# Reading an antibody interface with an SCP2 domain

Our target is an SCP2 sterol-binding domain-containing protein from Bacillales: MSVREEFQNLIEKVKANPEHIDGMECVYQFDVSGEDEGTYVIELSEGNITYNEGEVDNPSCTIQLSSKNLIKLMHGNLNATTAFMMGKLKVKGNLSLAMKLEATLKKYQ

Our starting binder is an antibody Fv: VH: EVQLLESGGGLVQPGGSLRLSCAASGFTFSDYEMSWVRQAPGKGLEWVSSILGGVGYTYYADSVKGRFTISRDNSKNTLYLQMNSLRAEDTAVYYCARLSGSRSSSNDDKMVWGQGTTVTVSS VL: QAVLTQPASLSASPGASASLTCTLRSGGRKYSYNRYWYQQKPGSPPQYLLRYKRDSLKQQGSGVPSRFSGSKDASANAGILLISGLQSEDEADYYCMIYQNFLMVFGGGTKLTVL

Computed backbone of the complex, before any changes:
Amino acid sequence: MSVREEFQNLIEKVKANPEHIDGMECVYQFDVSGEDEGTYVIELSEGNITYNEGEVDNPSCTIQLSSKNLIKLMHGNLNATTAFMMGKLKVKGNLSLAMKLEATLKKYQ
Amino acid sequence: EVQLLESGGGLVQPGGSLRLSCAASGFTFSDYEMSWVRQAPGKGLEWVSSILGGVGYTYYADSVKGRFTISRDNSKNTLYLQMNSLRAEDTAVYYCARLSGSRSSSNDDKMVWGQGTTVTVSS
Amino acid sequence: QAVLTQPASLSASPGASASLTCTLRSGGRKYSYNRYWYQQKPGSPPQYLLRYKRDSLKQQGSGVPSRFSGSKDASANAGILLISGLQSEDEADYYCMIYQNFLMVFGGGTKLTVL
């Protein structure tokens, strides 16, 4: 599945069970390399999740990784600490939100 | 060579129904998001509906919600558009389109369009 | 809800350059949407030309001549399709498109005449 389709699957899981995003008010930007390379934005606000393709001004957190590793992360199959230490995942901005994102994604598995 | 071939267009009365088909070949159909895009005579392109690969989530333009249903049969490599309660403003050429591919292949990075099938809604 | 505005027509001479704009009309917006560009010749379906995100992230369609390129004017929230070295076969309708929350939004199209 494409990165776009993986994001849509995630969004539908969140809409079906939004309790794991309660109280989250943040904007994640994903700078994706490799297959389906591009910039993807997920916004969490007021119990809602939205998706856009493009860039956003002042994202709460920017996560830079390959499309393969992004799909693994979304499926709870990426050891983000190892990927970060190996330079395969980079974080700009609020590191606590990056850690929160990983924990939240695992709850949707 | 990726190919998309639409069929099922024709002349129909207002309030009538029509089912469009799009036969796909040259790619793994089930992996791709598929769309219907229409073009009224002398007008621009208008998105109608999309269906994702995998689970098959569906999306509709507001102008067709509740009247049109997009579906796919992955065993037949075929995309469908069931059009009910047709109106004169639905008159258009309807294109089947595969959106850009899910893989990094350069041949899969572009939207592929069919030839179109014409729907005319007239009394 | 997003509206993409394209000029209805544009004319340019063979060998010149044409600059086709695709402007997103919205107040207070934060997003810089990627632009997808399509060409449509009379009697034919549309064909994909290119996708533009930023200068370092561009994607050209297979078989599309290098004289077609994309850029962006962030101050106007506009995408730009540049066609250099215009040829008679470049006479066509040109559409821009964005994805907004998984929905496709097309601009009204620009008819390019090469005279």

HC and LC mark the antibody's heavy and light chains, and numbering runs sequentially along each chain. Every structure, gain, loss and tie here is computed rather than measured.

The site has two parts. A target helix carrying R4, E5, Q8, N9 and E12 meets CDR-H1, CDR-H2 and CDR-L3. Target strands and loops rich in acidic residues, including E37, E43 and E55, mostly face the light chain. The starting antibody is our current lead.

## LC R54H

We begin in CDR-L2, where LC R54 forms a hydrogen bond with target T39 and a salt bridge with target E55. Once it becomes histidine, the predicted interaction is severely undermined.

No reliable pose emerges, so we can only infer the reason: histidine, shorter and mostly uncharged, probably cannot replace arginine on this acidic surface. We keep arginine.

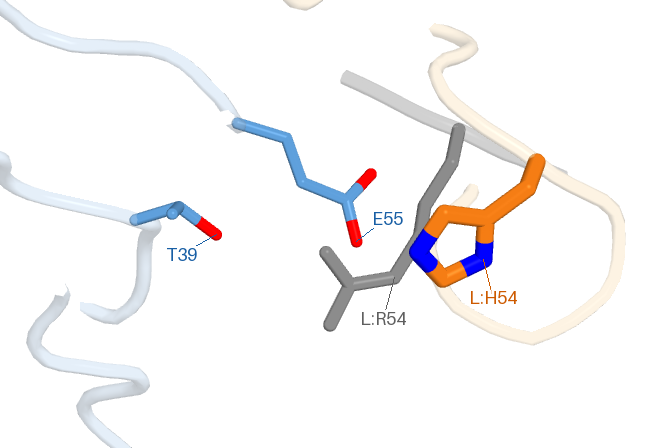
LC R54H beside target T39 and E55, with the old side chain gray, the new one orange and target residues blue. Here and below, any dashes link polar atoms that lie close in one sampled model; the text follows the consensus of the predictions, so the two can differ.

## LC S32T and LC N101D

LC S32 in CDR-L1 and LC N101 in CDR-L3 make backbone-to-backbone hydrogen bonds with target E55 and Y51, respectively. We examine binding with threonine and aspartate in their places, and the computed result is rough parity with the current lead.

Both bonds survive, plausibly because they use main-chain atoms. Neither change is carried forward.

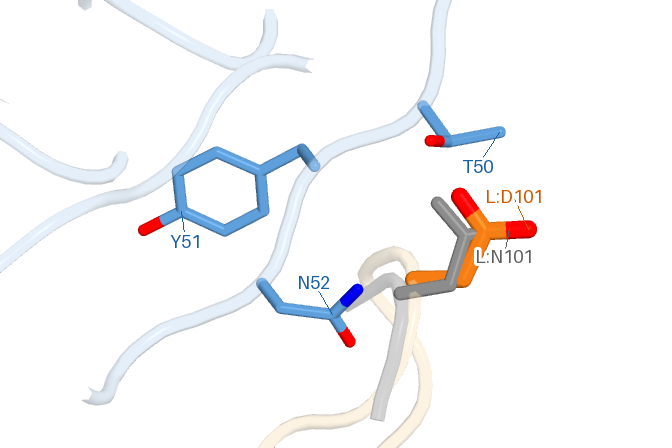
LC N101D with target T50, Y51 and N52.

## HC S102R

In CDR-H3, HC S102 rests against target M1 and S2. Next to the current lead, the arginine design is predicted to bind about equally well.

Arginine touches the same two residues and finds no salt bridge, so its charge seems to go unused. Serine stays.

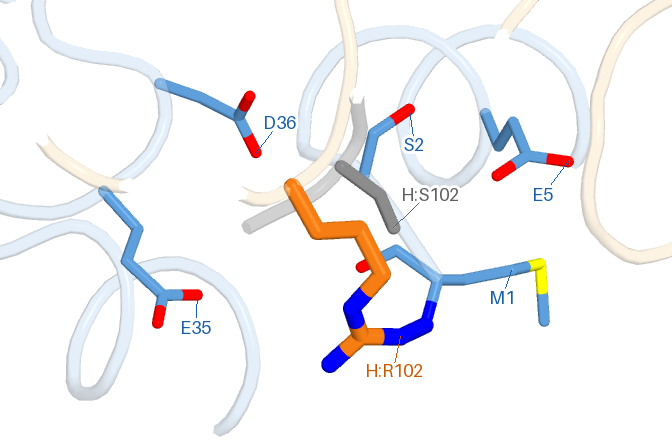
HC S102R with target M1, S2, E5, E35 and D36.

## LC S32E

Back to LC S32 and its backbone bond with target E55. For glutamate here, the model expects binding to fall sharply.

The design cannot be placed on the target with confidence. Since threonine is tolerated in the earlier pair, a likely culprit is the longer, negatively charged side chain beside target E55. We set it aside.

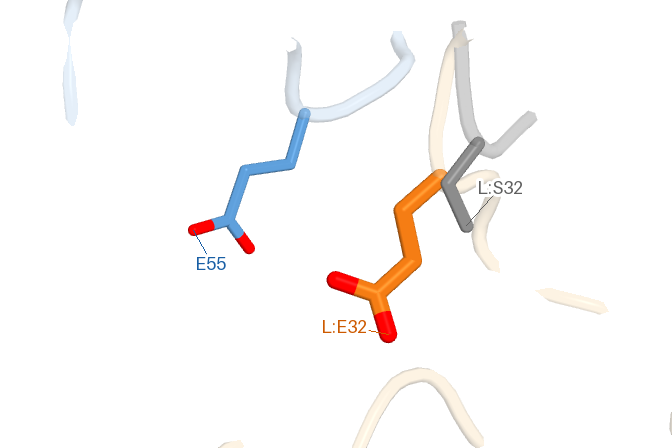
LC S32E and target E55.

## HC V55L

HC V55, in CDR-H2, only grazes target N9. Once it becomes leucine, the modelled interaction is strengthened.

Leucine packs against target N9, its extra carbon apparently supplying the reach that valine lacks. This design becomes the current lead.

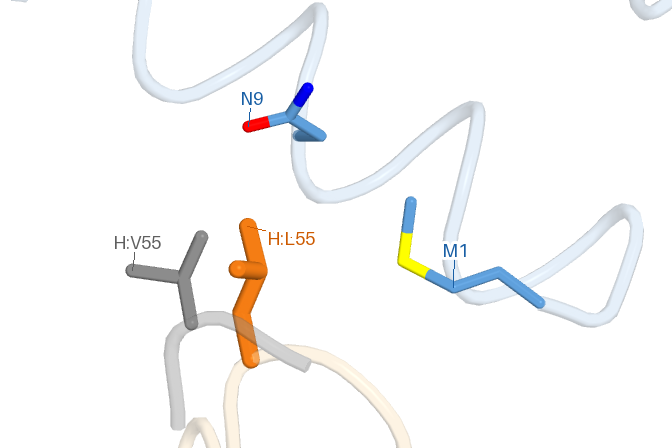
HC V55L near target M1 and N9.

## HC G54R and HC G101P

Now two glycines change together. HC G54 in CDR-H2 has a backbone hydrogen bond to target E5, while HC G101 in CDR-H3 brushes target S2 and D36. When we examine binding, the prediction is a gain over the current lead.

The contacts don't explain it. Arginine only skims target M1 and E5, proline has no lasting contact, and although LC R54 gains a salt bridge with target E37, hydrogen bonds to the helix disappear. Added positive charge or a stiffer loop might help, but we cannot credit either change alone. Both go forward.

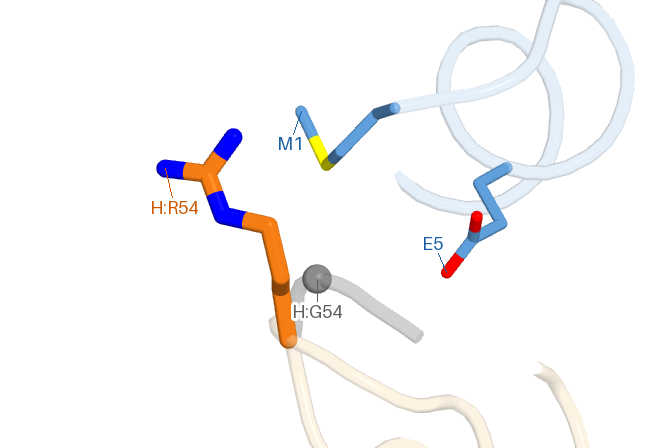
HC G54R near target M1 and E5.

## LC N34T

LC N34, in CDR-L1, lightly touches target E53 and G54. Compared with the current lead, the threonine design is expected to bind far worse.

Threonine makes no stable contact. Meanwhile LC K30 and LC Y31 lose their bonds to target E43, and LC K53 loses its bond to target E37. Perhaps asparagine supports a loop shape that the branched threonine disturbs. We retain asparagine.

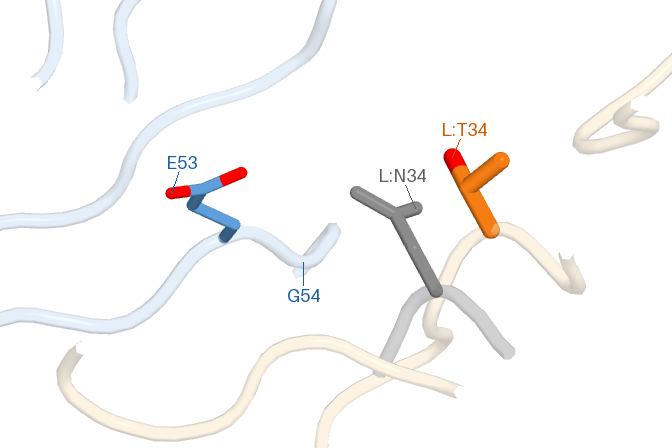
LC N34T with target E53 and G54.

## HC S102N

In the current lead, HC S102 makes only glancing contact with target D36. For asparagine, the model expects binding to fall.

Asparagine adds a hydrogen bond to target E53, but HC Y57 loses one to target N9, and LC R54 loses its salt bridge with target E37. The local gain may cost more elsewhere, and serine stays.

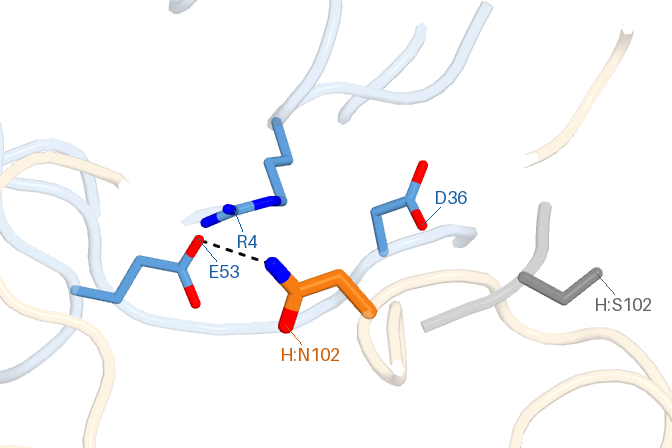
HC S102N with target R4, D36 and E53, the old binder overlaid on the new pose.

## LC K53L

LC K53, in CDR-L2, donates a hydrogen bond to the backbone of target E37. With leucine in its place, the predicted interaction is strengthened.

Leucine lies against target G54 and E55. Across the interface, HC R54 and HC Y59 gain hydrogen bonds to target E5 and Q8, though some other polar contacts go. Even on an acidic surface, this spot seems to suit nonpolar packing along the strand. This design is now the current lead.

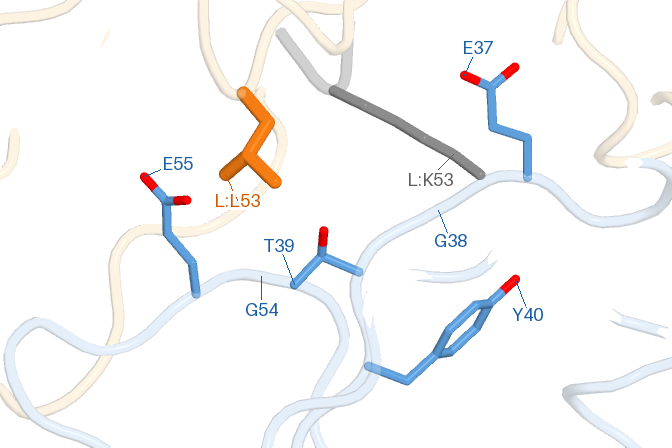
LC K53L among target E37, G38, T39, Y40, G54 and E55.

## HC Y57L

In CDR-H2, HC Y57 lies across target Q8 and E12, one helical turn apart. We examine binding for the leucine design, and the computed result is a loss relative to the current lead.

Leucine keeps target Q8 but gives up E12, suggesting that it is too short to span the turn. We keep tyrosine.

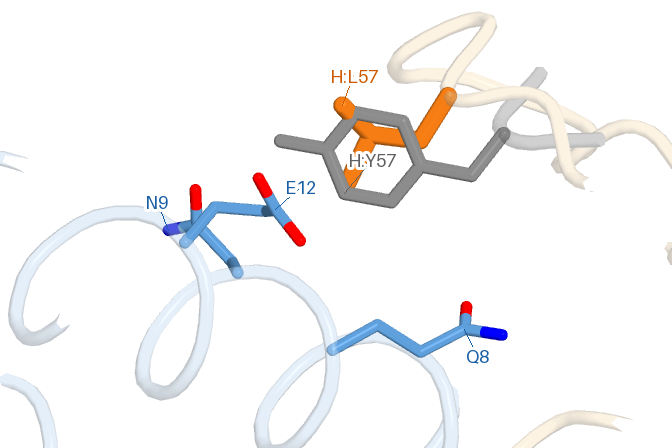
HC Y57L beside target Q8, N9 and E12.

## HC Y57F and HC S102Y

Here that same tyrosine becomes phenylalanine, while HC S102, now hydrogen-bonded to target D36, becomes tyrosine. Next to the current lead, this design is predicted to bind worse.

Phenylalanine still covers target Q8 and E12. The new tyrosine makes backbone bonds with target D36 and E37, touches Y40 and hydrogen-bonds to E53, while HC R103 leaves target E35. These contacts offer no clear explanation, and we cannot separate the two changes. Neither is kept.

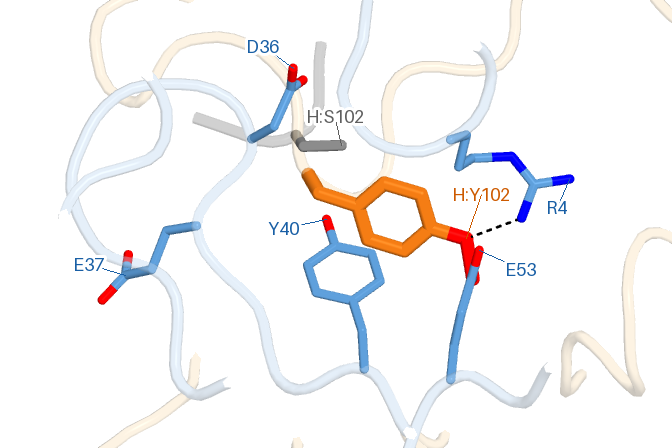
HC S102Y among target R4, D36, E37, Y40 and E53.

## LC K30I

LC K30, in CDR-L1, just brushes target V56. For isoleucine, the model expects binding to drop steeply.

Isoleucine finds no steady partner, and its neighbor LC Y31 loses its packing against target V41 and N52, despite new bonds from LC R29 and LC S32. The loop may be shifting, or missing a positive charge near the acidic strands. Lysine stays.

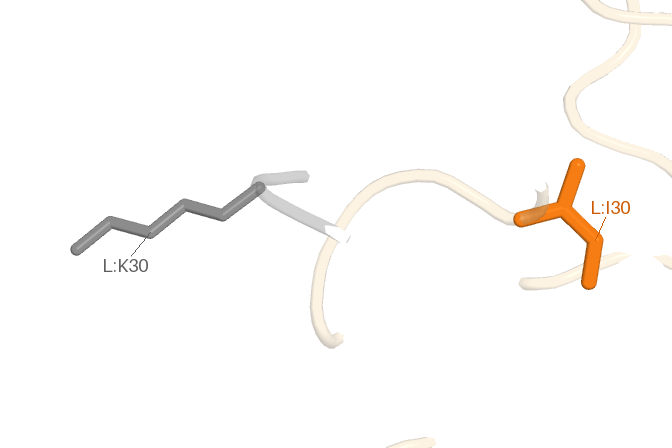
LC K30I, with the old binder overlaid on the new pose and no target residue near enough to draw.

## HC L52R

HC L52, in CDR-H2, sits against target E5 and Q8. Once it becomes arginine, the modelled interaction is undermined.

Arginine hydrogen-bonds to target Q8 and the backbone of E5, but the salt bridge between HC E33 and target R4 is lost. A second positive charge near that pair plausibly disrupts it. The current lead stands.

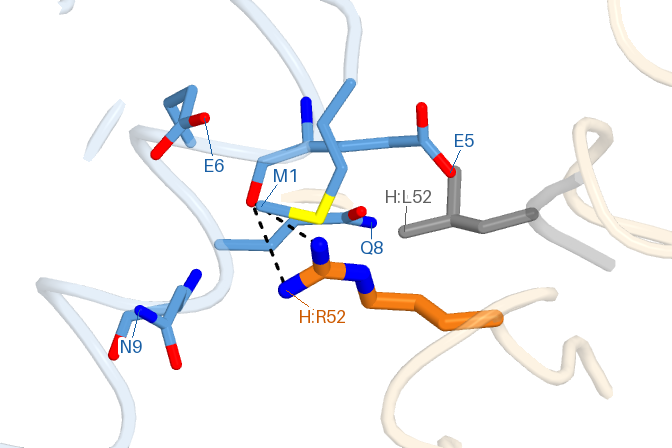
HC L52R with target M1, E5, E6, Q8 and N9.

## HC L52M

Now the same leucine, against target E5 and Q8, becomes methionine. We examine binding again, and the prediction is a gain over the current lead.

Methionine packs against target R4 and E5, the HC E33 salt bridge survives, and HC Y57 gains a hydrogen bond to target N9. A flexible, uncharged side chain seems to fit here without upsetting the charged pair. This design becomes the current lead.

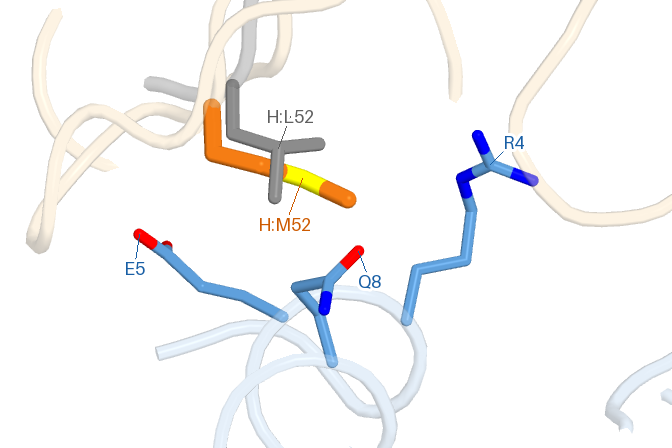
HC L52M with target R4, E5 and Q8.

## LC Y31I

In CDR-L1, LC Y31 rests on target V41 and N52. Next to the current lead, the isoleucine design is expected to bind about as well.

Isoleucine keeps target N52 and trades V41 for G54, which may be a roughly even exchange of packing. We stay with tyrosine.

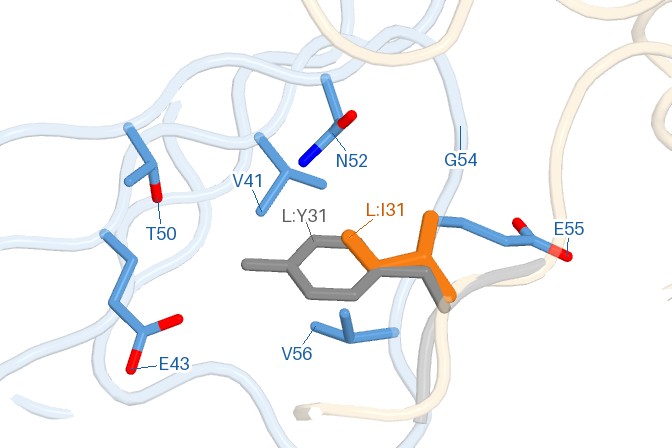
LC Y31I with nearby target residues, including V41, N52 and G54.

## What this target wants

The best design in the series is: VH: EVQLLESGGGLVQPGGSLRLSCAASGFTFSDYEMSWVRQAPGKGLEWVSSIMGRLGYTYYADSVKGRFTISRDNSKNTLYLQMNSLRAEDTAVYYCARLSPSRSSSNDDKMVWGQGTTVTVSS VL: QAVLTQPASLSASPGASASLTCTLRSGGRKYSYNRYWYQQKPGSPPQYLLRYLRDSLKQQGSGVPSRFSGSKDASANAGILLISGLQSEDEADYYCMIYQNFLMVFGGGTKLTVL

It carries HC L52M, HC G54R, HC V55L, HC G101P and LC K53L. Its interface is modelled with confidence, and it is predicted to bind far better than the start.

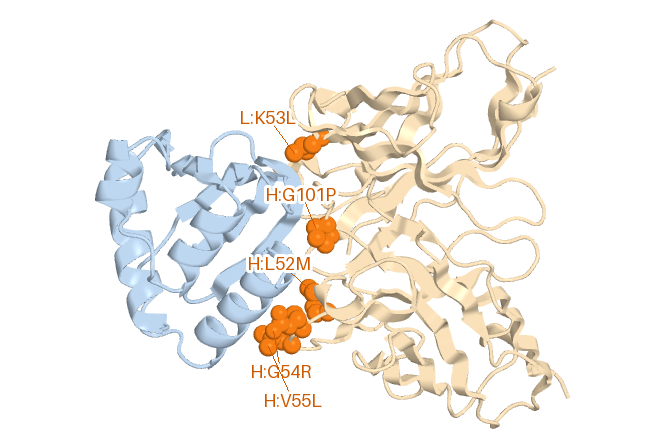
The whole final complex, with the target pale blue, the binder pale orange and the changed side chains as orange spheres.

Along the target helix, the predictions favor uncharged side chains with enough reach: methionine at HC 52, leucine at HC 55 and tyrosine at HC 57. Around them, HC E33 pairs with target R4, HC Y59 hydrogen-bonds to target Q8, and LC Y99 and LC F102 add aromatic packing. HC R54 and HC P101 are supported only as a pair.

Along the strands, they favor arginine at LC 54, which bonds with target D31, T39 and E55, flanked by leucines at LC 53 and LC 57. Framework residue LC K72 also pairs with target E55. LC 32 appears to need a small, neutral residue, while LC 31 accepts tyrosine or isoleucine.

The predictions argue against histidine at LC 54, glutamate at LC 32, arginine at HC 52 and leucine at HC 57. They favor keeping LC K30 and LC N34, however slight their contacts look. And they give no reason to enlarge HC S102, where extra hydrogen bonds come with no predicted gain in binding.